The binder covers a strand of its target, the loop leading into it and a nearby patch of helix, a surface that mixes small hydrophobic side chains with polar groups and arginines. The target is an AbiEi antitoxin C-terminal domain-containing protein from Actinomycetes.

Target sequence: MENSRLEQRLAGLSATFTTAQARQALLSPRDLASLVSAGEIDELSRGVYRRADAPETAYADLLAVCTRAPRAVVCGESALALHELIDDIPSAVHIAVPRGSRRPTISYPPNVVAQYAAKTFSLGIEQFEAAPGETIPMYSPARSVVDAMRHRSRIGETLALSALGRYLRRNGRDGVSELQDIARELGALSVVRPAVEAVLA

The starting design, a 79-residue minibinder: GPPSMTVTKRDDGSFLIEGENADGERLAATVPAASAALPAAERRAISEEAMERTIREEFVPAGIEVPDSVPDQIEDALR

Predicted structure:
Amino acid sequence: MENSRLEQRLAGLSATFTTAQARQALLSPRDLASLVSAGEIDELSRGVYRRADAPETAYADLLAVCTRAPRAVVCGESALALHELIDDIPSAVHIAVPRGSRRPTISYPPNVVAQYAAKTFSLGIEQFEAAPGETIPMYSPARSVVDAMRHRSRIGETLALSALGRYLRRNGRDGVSELQDIARELGALSVVRPAVEAVLA
Amino acid sequence: GPPSMTVTKRDDGSFLIEGENADGERLAATVPAASAALPAAERRAISEEAMERTIREEFVPAGIEVPDSVPDQIEDALR
Repeated sequence: MENSRLEQRLAGLSATFTTAQARQALLSPRDLASLVSAGEIDELSRGVYRRADAPETAYADLLAVCTRAPRAVVCGESALALHELIDDIPSAVHIAVPRGSRRPTISYPPNVVAQYAAKTFSLGIEQFEAAPGETIPMYSPARSVVDAMRHRSRIGETLALSALGRYLRRNGRDGVSELQDIARELGALSVVRPAVEAVLA
Repeated sequence: GPPSMTVTKRDDGSFLIEGENADGERLAATVPAASAALPAAERRAISEEAMERTIREEFVPAGIEVPDSVPDQIEDALR
């Protein structure tokens, strides 16, 4: 039975996978089309699939983007929202790539790609579990707040200061030290230090 | 010199908005194609609103100037 062969090959893949990974597992484009038609996998984005029997997740859009662009890091409003540092739910997935690298081409979901300095790109990257056993890279709460402060004139000073205040309330003294260390590395201490002092006064 | 913002339609039907602010910081946003199941007039309206919303919510706050040519660029992309 051809379905048994396809299921054996599908079982060797992670729950979310690309066309390239499927091909390495000997699943052709025709096989993928058959599996989609049969309801065995869903296409999350062009060339990105997830098994229909995989655990339900609120983060399918993040999985689609990060699986398509494995070197991108979730940033900005998406990272702030995931860390619960802001209440707004962004209407697009926000990711960063290093300046000078090829920008990923992702036709859907809606996405915004920022280019961050290559020298400090890795600073504060964590892994976020978007589904059981599936992680994606995301900037830490401290890095996300420093980035919000660096870009406060553009993303909104009220939003940035609100995120900073919530971060400090949640993380206390240890959080201040971490925030200032990251700000120093990003050349943003002159912006971040006075804001921290004002919030804590 | 090159405009601070461009709007183009990709081969896959999605729309790409790219911009750069005065500090040289770059942003690129992708607006997906509207559902092919919808009538053409509705697809156009949804895509136009989504591009305009993306510019208003992502690019303007990022300090990226919106050139006077952007309405024509959107029109061309929707054609």

All structures here are predicted, and every effect on binding is a computed judgment of the modelled interface, not a measurement.

The binder's third strand pairs with the target's strand, Ala28 and Thr30 making backbone hydrogen bonds to target Val113 and Asn111. Its second strand meets the target's loop, and its first helix reaches target Arg154. Each candidate carries mutations in the working design, the best binder so far.

S14T/D23T scores far below the starting design. Binder Ser14 originally rests against target Ser107, while binder Asp23 has no lasting partner. The candidate cannot be placed reliably on the target. Threonine's extra methyl may crowd position 14, but the two effects cannot be separated.

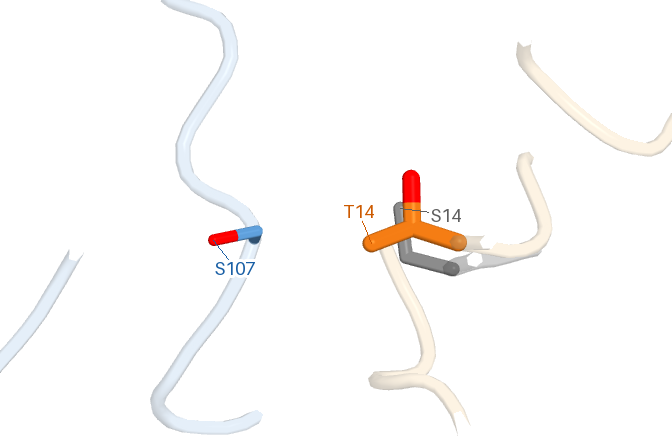
S14T beside target Ser107, with the old side chain gray, the new one orange and the target blue. Throughout, dashed lines are the polar contacts of just the one model drawn; the discussion ignores those that don't recur across predictions.

With L27E/E58Q, the candidate scores far below the working design. Binder Leu27 normally covers target Val112 and Ala114, and binder Glu58 hydrogen-bonds to target His94. No dependable binding arrangement emerges. The cost of burying a charge at 27 plausibly outweighs any relief of repulsion between Glu58 and target Glu77.

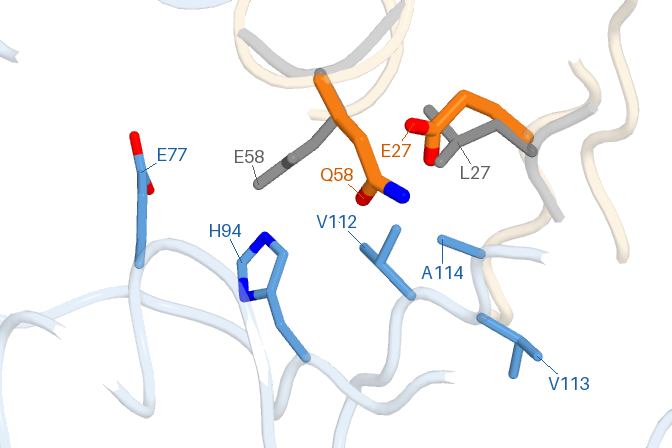
L27E/E58Q overlaid on the earlier pose, with target Glu77, His94, Val112 and Ala114.

N21H/R26K/L27K also lands far below, with its docking uncertain. Binder Asn21 and Arg26 make little or no contact to begin with, so suspicion falls on Lys27, which would bring a charge to the hydrophobic patch that leucine covers.

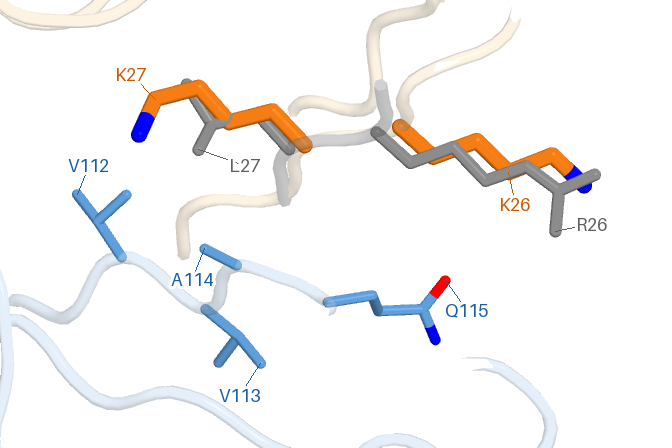
R26K/L27K overlaid on the earlier pose, along target Val112 to Gln115.

The pair S14N/P61D scores far below the working design. Binder Ser14 meets target Ser107, and binder Pro61 grazes the region around target Arg154. Aspartate might seem to suit that arginine, but the candidate has no trustworthy placement to show such a pairing or explain the drop.

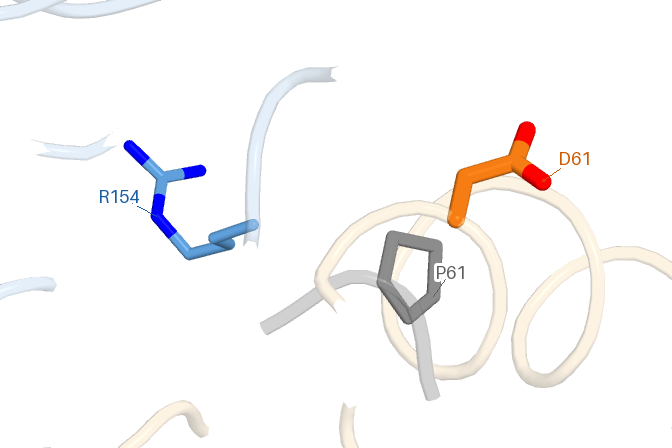
P61D near target Arg154.

Reversing two charges, D12R/E18R scores below the working design. Binder Glu18 forms a salt bridge with target Arg103, and binder Asp12 lies near target Arg46. The new geometry is unresolved, but arginines facing arginines would be expected to repel.

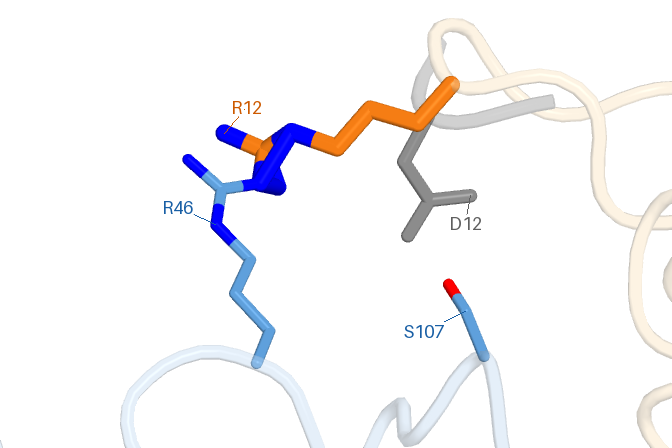
D12R with target Arg46 and Ser107.

D12P/E18R/A62L falls far below. It again removes the acid that pairs with target Arg103, while constraining a binder loop and enlarging binder Ala62, which touches target Arg154. Without a credible model of the complex, no single mutation can be blamed.

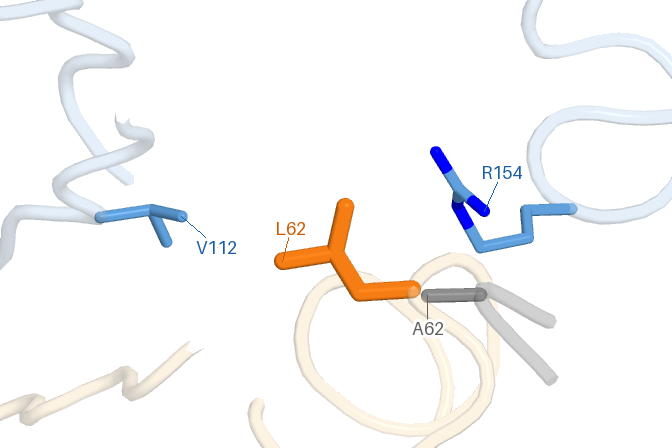
A62L with target Val112 and Arg154.

R26E/S35D scores far above the start and becomes the working design. Binder Glu26, like the arginine before it, only brushes the target strand, and position 35 has no steady partner either way. Elsewhere, hydrogen bonds appear from binder Asp12 to target Ser107 and between the backbones of binder Pro61 and target Arg154. Added negative charge may suit this arginine-bearing surface, though the mutated residues' own contacts do not explain the gain.

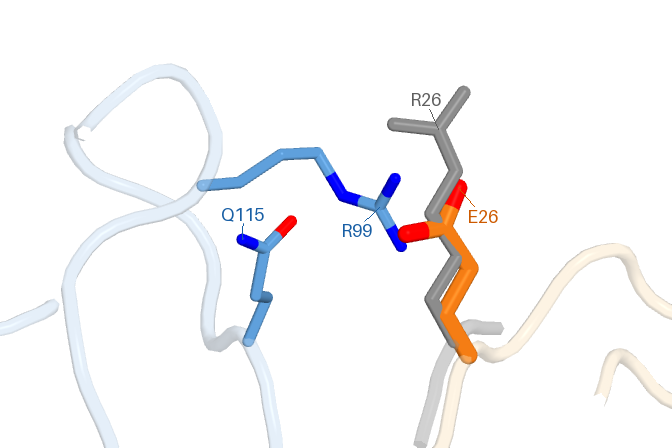
R26E with target Arg99 and Gln115.

Against this new working design, A28W/P61Y scores far below. Binder Ala28 tucks against target Arg103 while bonding to the target strand, and binder Pro61 sits against target Arg154. The candidate finds no convincing fit, perhaps because one or both sites lack room for an aromatic ring.

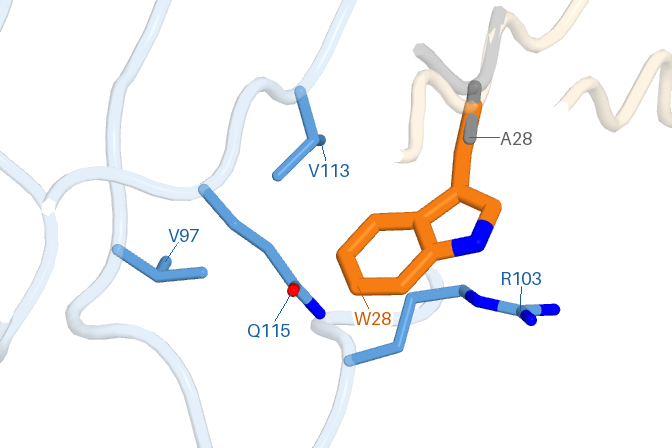
A28W among target Val97, Arg103, Val113 and Gln115.

L16T/E26R/E58L comes in far below as well. Binder Thr16 just reaches target Arg103, and position 26 keeps its glancing contacts. Binder Leu58 lies against target Val112 and Arg154 but loses glutamate's hydrogen bond to target His94. That loss is a plausible cause, although replacing Leu16 could also unsettle the binder's fold.

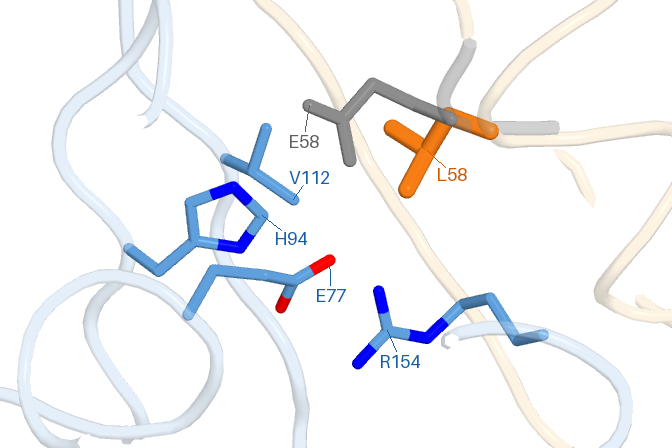
E58L among target Glu77, His94, Val112 and Arg154.

D12E/A62L scores above the working design, and both mutations are carried forward. Binder Glu12 gives up the hydrogen bond to target Ser107. Binder Leu62 meets target His151 where alanine met Arg154, and binder Glu58 now presses against target His94. Fuller packing along the binder's helix may account for the gain. Leucine at 62 is evidently acceptable here, which suggests that its companions caused the earlier drop.

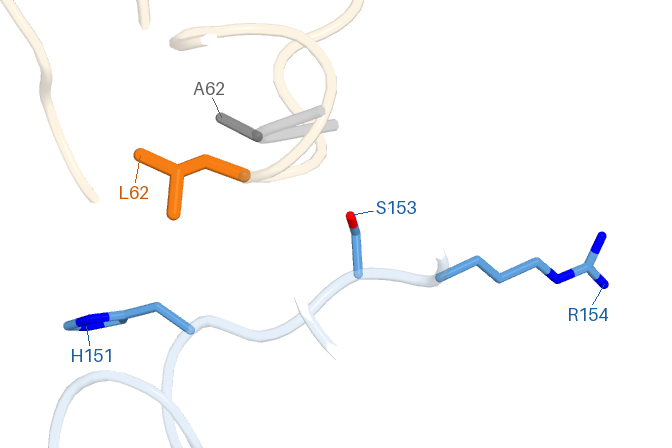
A62L with target His151, Ser153 and Arg154.

Introducing T30F/P32F puts the candidate far below the working design. Binder Thr30 lies against target Ser107, and binder Pro32 nestles against target Tyr108 and Pro110. No clear binding mode remains, and two bulky rings may well obstruct this close approach to the loop.

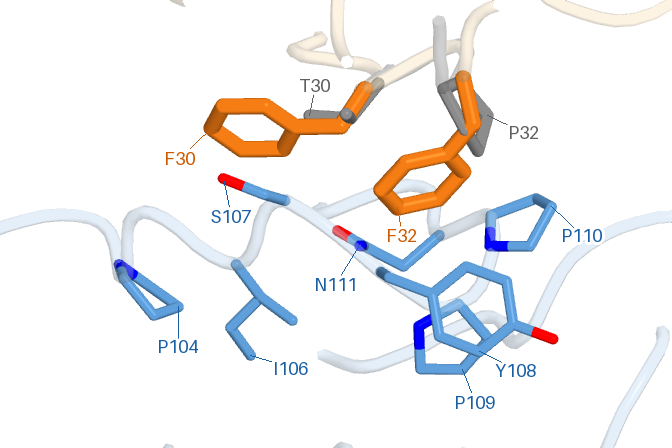
T30F/P32F with target Pro104 and Ile106 to Asn111.

A28N/A29T/P32N likewise scores far below, leaving the binder's position in doubt. Binder Ala29 only skims the target, but the asparagines replace compact nonpolar contacts with target Arg103, Tyr108 and Pro110. Their amides may be costly to bury, though no mutation is isolated.

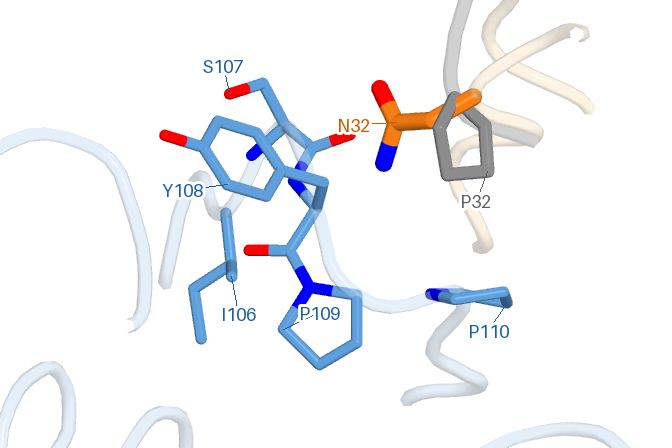
P32N overlaid on the earlier pose, beside target Ile106 to Pro110.

G1M/R10N/S14A scores above the working design and replaces it. Binder Met1 has no steady target contact. Binder Asn10 trades arginine's contact with target Thr105 for a hydrogen bond to target Ser107, which binder Ala14 still touches. Binder Glu12 now bonds to that serine too and settles against target Arg46. Smaller side chains may let this corner fit more closely, but the credit belongs to the set.

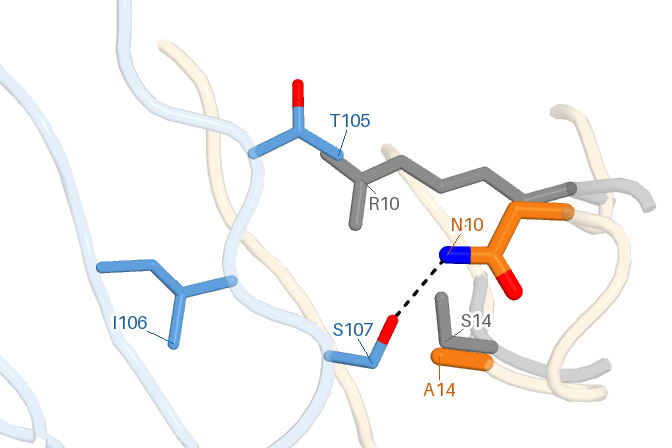
R10N/S14A with target Thr105, Ile106 and Ser107.

For D11M/L27V, the score is far below that of the working design. Binder position 11 has no regular partner before or after. Binder Val27 only grazes target Val112 and Val113, whereas leucine sits firmly on Val112 and Ala114. Valine is probably too short to cover the patch.

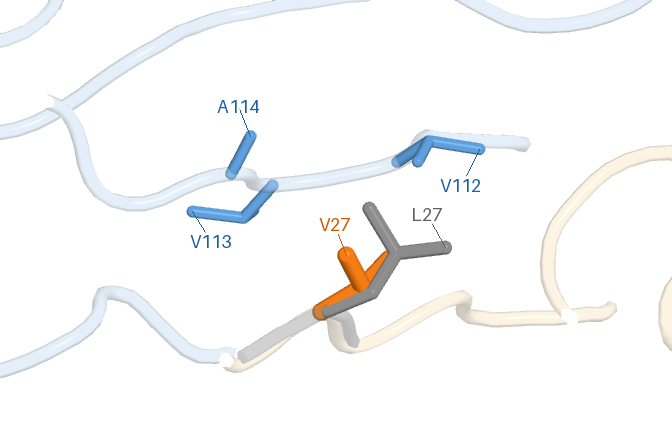
L27V over target Val112, Val113 and Ala114.

E12D/E26R scores about level with the working design, which is retained. Binder Asp12 keeps glutamate's salt bridge to target Arg46 and hydrogen bond to target Ser107, and binder position 26 remains peripheral. Either acid seems to serve at 12. Restoring Arg26 without evident cost also cautions against crediting the earlier large gain to R26E alone.

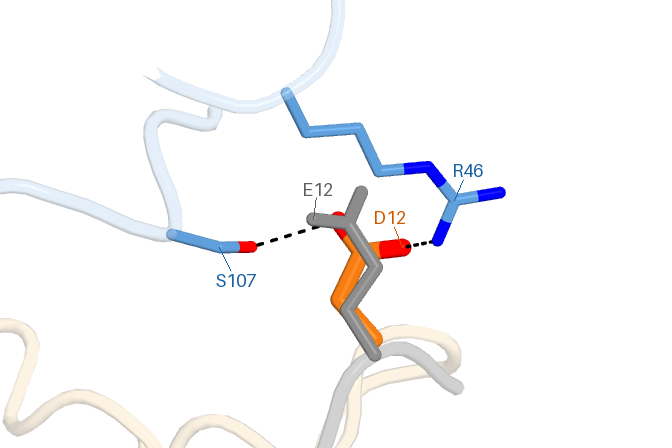
E12D with target Arg46 and Ser107.

L27I/A28E scores far below the working design. Binder Ile27 keeps target Ala114 but loses Val112. Binder Glu28 preserves the backbone bond to target Val113, yet loses alanine's contact with target Arg103 and gains no salt bridge. Binder Thr30 also loses a hydrogen bond to the backbone of target Ile106. Side-chain shape appears to matter more here than simply matching hydrophobicity or charge.

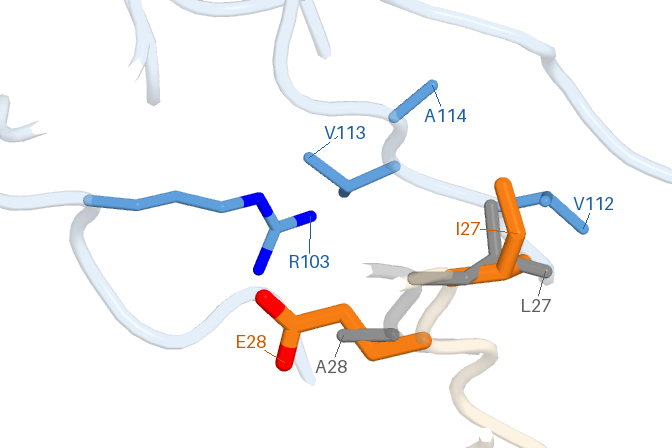
L27I/A28E with target Arg103 and Val112 to Ala114.

The best design overall is G1M/R10N/D12E/S14A/R26E/S35D/A62L, which scores far above the start and has a confidently predicted interface.

Final sequence: MPPSMTVTKNDEGAFLIEGENADGEELAATVPAADAALPAAERRAISEEAMERTIREEFVPLGIEVPDSVPDQIEDALR

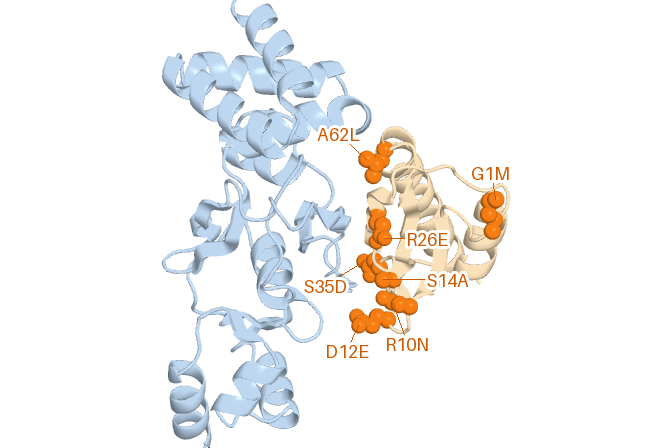
The final complex, with the target pale blue, the binder pale orange and side chains that differ from the start as orange spheres.

Against this target, the predictions favor a closely paired binder strand. Its Leu27 covers target Val112 and Ala114, its compact Ala28 and Thr30 supply backbone hydrogen bonds, and its Pro32 fits against target Tyr108 and Pro110. Every candidate altering these positions scores far below, although each carries more than one mutation.

Around that strand, they favor binder acids at 12, 18 and 58, facing target Arg46, Arg103 and Arg154 respectively, with Glu58 also bonding to target His94. Binder Asn10 and a small Ala14 suit target Ser107, while binder Pro61 and Leu62 provide nonpolar surface against target Arg154. The predictions argue against charged or beta-branched residues at binder position 27, larger side chains at 14 and 28, aromatic rings at 30, 32 and 61, and giving up the glutamates at 18 and 58.